# Tuning a nanobody against a Vagococcus RNA-binding protein

The target was an RNA-binding protein from Vagococcus, or possibly one domain of it: MAEELLALVLSGQKTGTSSAYQAYEDGDEPLPQVTDLSIILNGQGQPVCLIQTTSVEISPFNQVSEIQAFKEGEGDRTLAYWQTVHQEFWEREFQGSTLTFKPEMLIVYEEFKVIFQ

The starting binder was a nanobody (VHH) of 125 residues: DVQLVESGGGSVQAGGSLRLSCAASGKITSDDLFGWFRQAPGKEREGVAAGVASLGVTYYADSVKGRFTVSLDNAENTVYLQMNSLKPEDTALYYCAAYEVRASGGRLVFRNDYWGQGTQVTVSS

Residues are numbered sequentially along each chain, not by an antibody scheme. All structures and effects described here were predicted by a structural model and, though likely, remain unverified.

The site centred on a target strand running from Thr35 to Leu41. Target residues Leu37 and Ile39, with Pro47, Cys49, Leu50 and Phe116, offered a largely hydrophobic surface, while Glu29, Asp36 and Glu110 supplied negative charge.

The nanobody's third binding loop, CDR3, lay along that strand, with binder Leu108 and Phe110 making backbone hydrogen bonds to target Ile39 and Leu37. Binder Arg107 and Arg111 formed salt bridges with target Glu110 and Asp36, and CDR1 and CDR2 rested against the hydrophobic surface.

Each trial mutated the best binder so far, called the parent, and was compared with it.

## Trial 1: p.Ser104Arg

The mutation p.Ser104Arg, in CDR3, was expected to help. The binder's serine had only grazed target Glu29, and the arginine did no more, so direct contacts did not explain the gain. A positive charge near an acidic residue may have been useful even without a steady salt bridge. This variant became the parent.

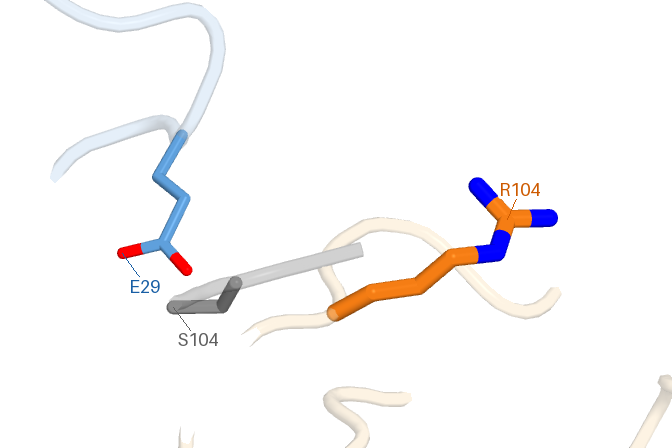
Close-up of p.Ser104Arg with target Glu29, showing the old side chain in gray, the new one in orange and the target in blue. Only one of the repeated predictions is pictured each time, with dashes for its possible hydrogen bonds; only those that persist from model to model count as bonds in the text.

## Trial 2: p.Arg111Tyr

Further along CDR3, p.Arg111Tyr was expected to hurt. The arginine had lain against target Pro30, Gln33 and Asp36, hydrogen-bonded to the backbone of target Leu31 and formed a salt bridge with Asp36. Tyrosine kept only the contact with Pro30.

Binder Tyr59 gained packing against target Ile39 and Leu50, as did binder Phe110 against target Ser38, but this apparently could not make up for the lost polar interactions. The parent kept Arg111.

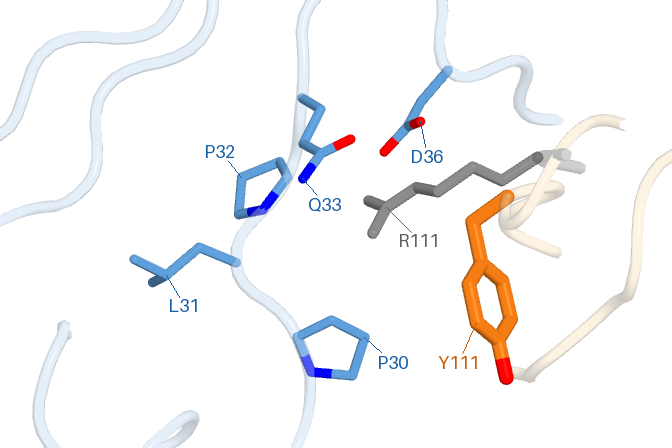
The p.Arg111Tyr mutation beside target Pro30, Leu31, Pro32, Gln33 and Asp36.

## Trial 3: p.Val57Lys/p.Tyr99Trp/p.Val109Tyr/p.Phe110His

Together, p.Val57Lys/p.Tyr99Trp/p.Val109Tyr/p.Phe110His were expected to hurt badly, and the nanobody settled in a different pose. In CDR2, Lys57 exchanged the valine's contact with target Pro47 for packing against target Phe116 and a hydrogen bond to the backbone of target Gln117. In CDR3, Trp99 stayed against target Leu37 and added a hydrogen bond to its backbone.

Binder Tyr109, however, lost touch with target Asp36, and binder His110 sat against target Tyr24 instead of Leu37 and Ile39. Disrupted pairing with the strand was a plausible cause, though no single mutation could be blamed. None was kept.

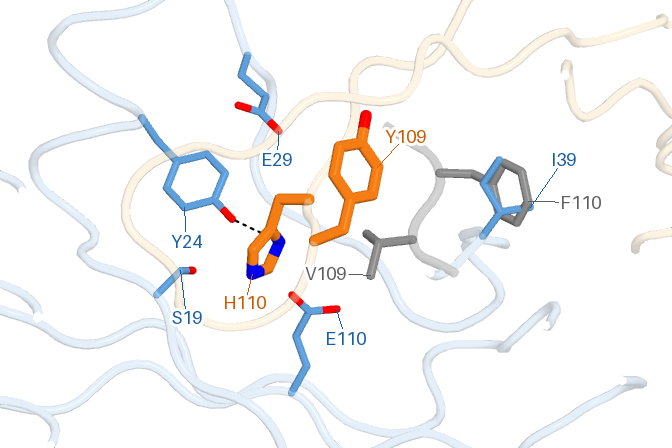
The p.Val109Tyr/p.Phe110His mutations, with the old binder laid onto the new pose, among target Ser19, Tyr24, Glu29, Ile39 and Glu110.

## Trial 4: p.Tyr59Glu

In CDR2, p.Tyr59Glu was expected to hurt severely. The tyrosine had rested against target Cys49 and Phe116, whereas the glutamate variant could not be placed reliably on the target. Trading an aromatic ring for a carboxylate probably removed useful packing and put a charge where water could not easily reach it. The parent was unchanged.

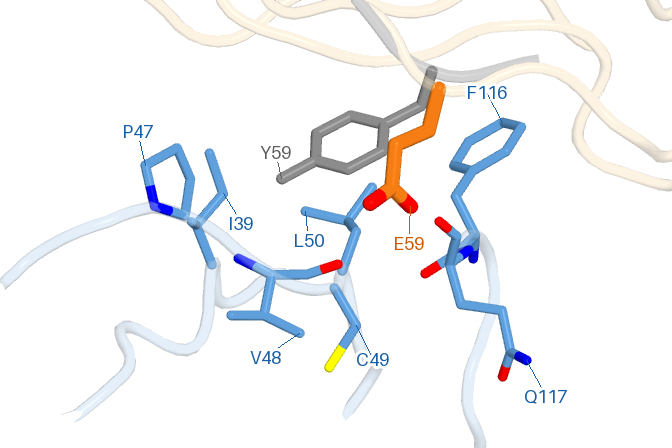
The p.Tyr59Glu variant laid onto the parent's pose, with target residues including Ile39, Cys49, Leu50 and Phe116.

## Trial 5: p.Phe110Asn

The CDR3 mutation p.Phe110Asn was expected to hurt a great deal. Phenylalanine had paired its backbone with target Leu37 while packing against target Leu37 and Ile39. Asparagine made no lasting contact, and the binder moved to another pose. Asparagine can form the same backbone bonds, so the result suggested that the hydrophobic ring had held this part of the loop in place. Phe110 stayed.

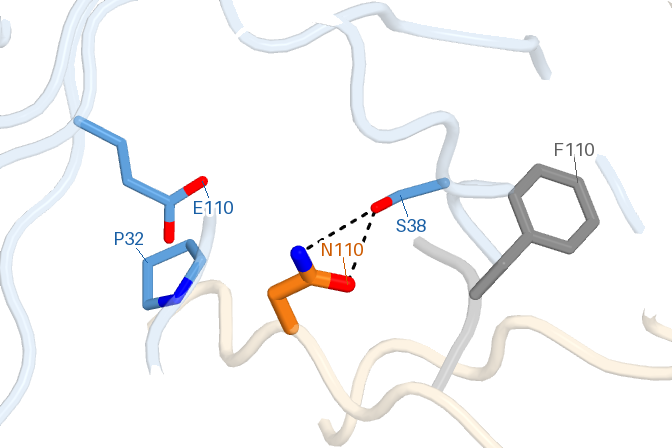
The p.Phe110Asn mutation, with the old binder laid onto the new pose, alongside target Pro32, Ser38 and Glu110.

## Trial 6: p.Ala103Pro

Introducing proline into CDR3 with p.Ala103Pro was expected to hurt. The alanine had brushed target Glu29 and Pro30, and the proline had no consistent partner. So small a loss of contact explained little, but proline also restricts the backbone and removes its amide hydrogen, which may have disturbed the loop. The mutation was dropped.

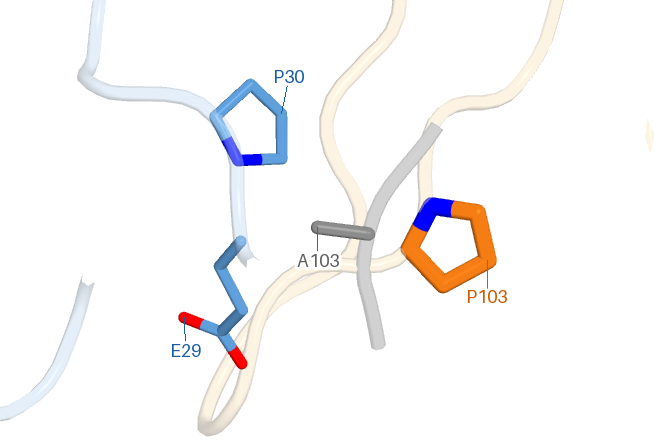
Close-up of p.Ala103Pro with target Glu29 and Pro30.

## Trial 7: p.Tyr99Ala/p.Arg102Lys/p.Gly105Ser/p.Arg107Tyr

The combination p.Tyr99Ala/p.Arg102Lys/p.Gly105Ser/p.Arg107Tyr, all in CDR3, was expected to hurt greatly. In the parent, Tyr99 had leaned on target Leu37, and Arg107 had lain across target Ser38 and Ile40 while pairing with Glu110. Binder Arg102 and Gly105 had only skimmed target Pro30 and Glu29, respectively.

No dependable pose emerged for the variant. Losing the ring at binder position 99 and the charge at 107 seemed the likeliest causes, but the effects could not be separated. The parent stood.

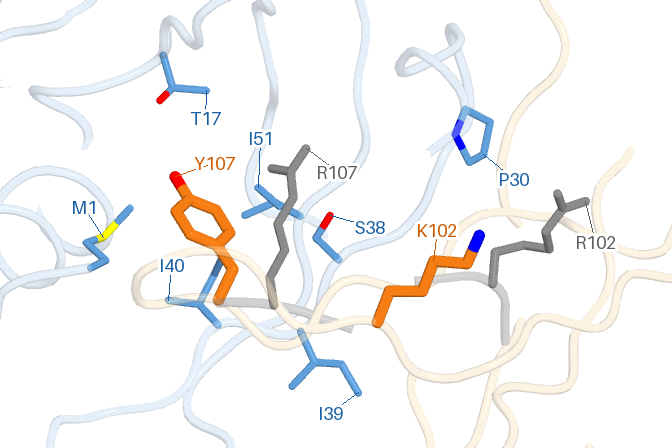
The p.Arg102Lys/p.Arg107Tyr mutations with target residues including Pro30, Ser38, Ile39 and Ile40.

## Trial 8: p.Val57Met

Lengthening a CDR2 side chain with p.Val57Met was expected to hurt sharply. Methionine kept the valine's contact with target Pro47 and also reached target Ile39 and Phe116. Elsewhere, binder Leu33 lost its packing against target Leu50.

The longer side chain may have nudged the binder out of its fit, although the contacts did not fully account for so large a penalty. Touching more of the target did not make a better design, and Val57 was retained.

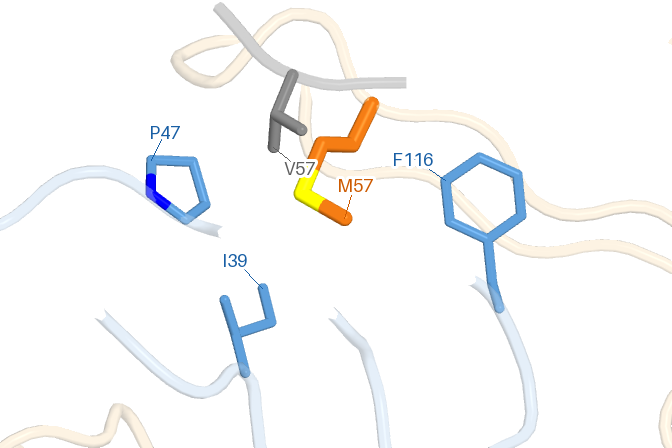
The p.Val57Met mutation beside target Ile39, Pro47 and Phe116.

## Trial 9: p.Leu33Ser

In CDR1, p.Leu33Ser was expected to hurt badly. Leucine had nestled against target Leu37 and Leu50, and with serine the binder's position became uncertain. A small, polar side chain probably could not cover those two hydrophobic residues. The parent kept its leucine.

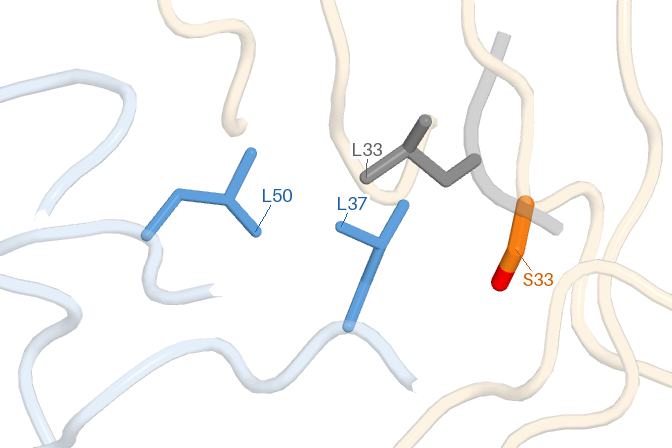
Close-up of p.Leu33Ser with target Leu37 and Leu50.

## Trial 10: p.Ala50Thr/p.Tyr99Ser/p.Arg107Lys/p.Leu108Asn

Spanning CDR2 and CDR3, p.Ala50Thr/p.Tyr99Ser/p.Arg107Lys/p.Leu108Asn was expected to hurt severely. Binder Ala50 and Tyr99 had touched target Phe116 and Leu37, binder Arg107 had bridged to target Glu110, and binder Leu108 had paired its backbone with target Ile39.

The variant had no trustworthy pose from which to read new contacts. Lysine preserved the positive charge, but the other mutations put polar groups near hydrophobic parts of the site, which may have contributed. The whole set was discarded.

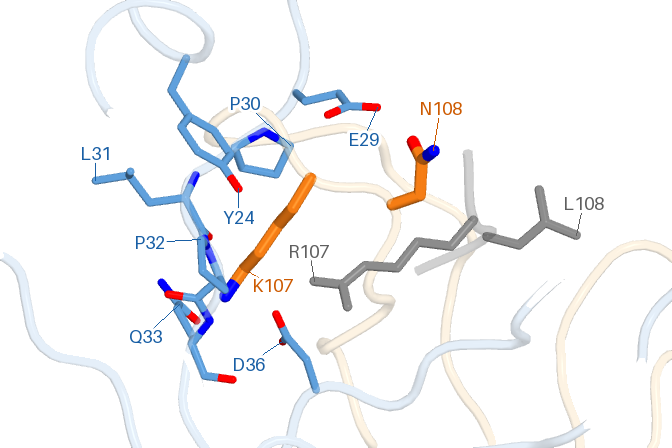
The p.Arg107Lys/p.Leu108Asn mutations, with the variant laid onto the parent's pose, and target Tyr24, Glu29 to Gln33, and Asp36.

## Trial 11: p.Arg111Lys

The CDR3 mutation p.Arg111Lys was expected to make little difference. Lysine no longer lay against target Gln33, but it preserved the packing with target Pro30 and Asp36, the hydrogen bond to the Leu31 backbone and the salt bridge to Asp36.

Set beside the tyrosine result, this suggested that a flexible, positively charged hydrogen-bond donor mattered more than arginine itself. With no clear gain, the parent kept Arg111.

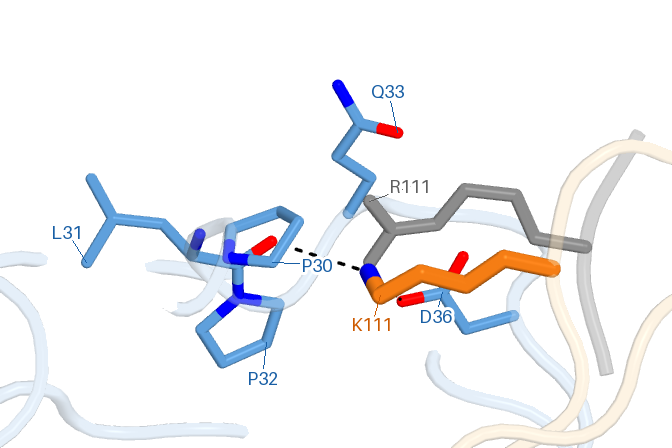
The p.Arg111Lys mutation beside target Pro30, Leu31, Pro32, Gln33 and Asp36.

## Trial 12: p.Phe110Val

One residue earlier in CDR3, p.Phe110Val was expected to hurt greatly. Phenylalanine had covered target Leu37 and Ile39, while the valine variant found no convincing placement. Valine is hydrophobic but short, so, taken with the asparagine result, this implied that the position needed size or aromatic shape as well as nonpolar character. The mutation was not carried forward.

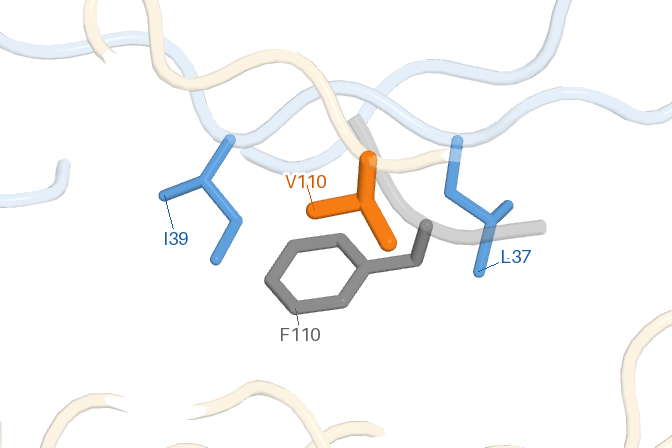
Close-up of p.Phe110Val with target Leu37 and Ile39.

## Trial 13: p.Ala50Phe/p.Arg107Tyr/p.Val109Trp/p.Arg111Leu

As a group, p.Ala50Phe/p.Arg107Tyr/p.Val109Trp/p.Arg111Leu were expected to hurt a great deal. They removed the CDR3 arginines that had paired with target Glu110 and Asp36. They also put large rings where binder Ala50 had met target Phe116 and binder Val109 had met target Asp36.

The complex could not be modelled with confidence. Lost charge pairing, crowding or both may have been responsible, and the parent remained in place.

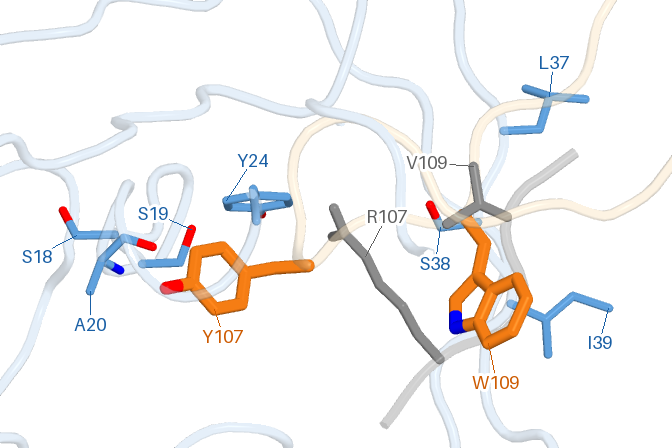
The p.Arg107Tyr/p.Val109Trp mutations, with the variant laid onto the parent's pose, and target residues including Tyr24, Leu37, Ser38 and Ile39.

## Trial 14: p.Ala103Leu

Placing leucine in CDR3 with p.Ala103Leu was expected to hurt. The alanine's faint contacts with target Glu29 and Pro30 disappeared, and leucine found no steady replacement, although binder Arg111 gained a hydrogen bond to target Gln33. The contacts gave no clear reason, but a larger hydrophobic group may have been poorly suited to a spot near a glutamate. The variant was set aside.

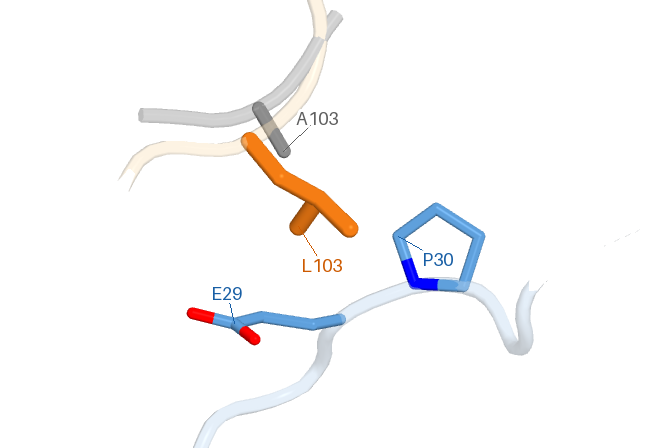
The p.Ala103Leu mutation with target Glu29 and Pro30.

## Trial 15: p.Ala103Arg/p.Gly106Asn/p.Leu108Val/p.Val109Ile

The CDR3 combination p.Ala103Arg/p.Gly106Asn/p.Leu108Val/p.Val109Ile was expected to help greatly. Binder Arg103 formed a salt bridge with target Glu29, which alanine, proline and leucine could not offer. Where binder Gly106 had only grazed target Met1 and Leu41, Asn106 paired its backbone with that of Leu41.

Binder Val108 kept the backbone bond to target Ile39 and added packing against Leu41, while binder Ile109 stayed against target Asp36. In CDR2, Val52, Leu55 and Tyr59 all gained contact with target Ile39.

Valine and isoleucine are beta-branched and favor extended backbones, so they may have suited the longer pairing with the strand. None of these mutations was tried alone, so the credit belonged to the set, and all were kept.

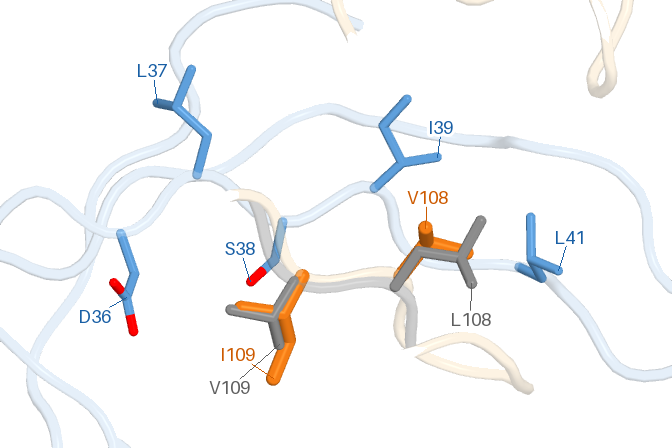
The p.Leu108Val/p.Val109Ile mutations alongside target Asp36, Leu37, Ser38, Ile39 and Leu41.

## The final design

The best design carried p.Ala103Arg/p.Ser104Arg/p.Gly106Asn/p.Leu108Val/p.Val109Ile: DVQLVESGGGSVQAGGSLRLSCAASGKITSDDLFGWFRQAPGKEREGVAAGVASLGVTYYADSVKGRFTVSLDNAENTVYLQMNSLKPEDTALYYCAAYEVRRRGNRVIFRNDYWGQGTQVTVSS

Relative to the starting nanobody, these mutations were together expected to help greatly, and the interface was predicted with confidence.

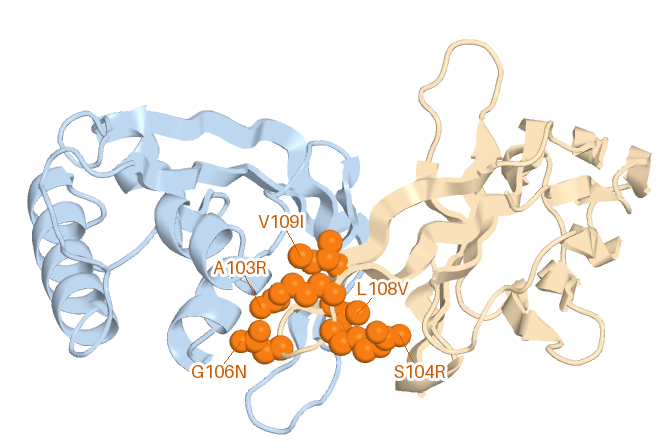
The whole final complex, with the target in pale blue, the binder in pale orange and the side chains that differ from the start as orange spheres.

## What this target wants from a binder

The predictions favored a CDR3 running along the target strand, with the backbones of binder positions 106, 108 and 110 bonded to target Leu41, Ile39 and Leu37. The best design had asparagine at 106, beta-branched residues at 108 and 109, and phenylalanine at 110, where neither asparagine nor valine could substitute.

They also favored closely fitted hydrophobic cover: leucine at binder position 33 against target Leu37 and Leu50, a compact valine at 57 against target Pro47, and tyrosine at 59 against target Cys49 and Phe116. Binder Ala50 and Tyr99 belonged to this surface too, but were changed only in groups.

Positive charge was favored near the target's acidic residues. That meant arginine or lysine at binder position 111 for target Asp36, and arginines at 103 and 104 near target Glu29. Binder Arg107 paired with target Glu110, though, like Arg103, it was never tested in isolation.

The predictions disfavored small or polar replacements at binder positions 33 and 110, an acid at 59, methionine at 57, proline or leucine at 103, and loss of the positive charge at 111.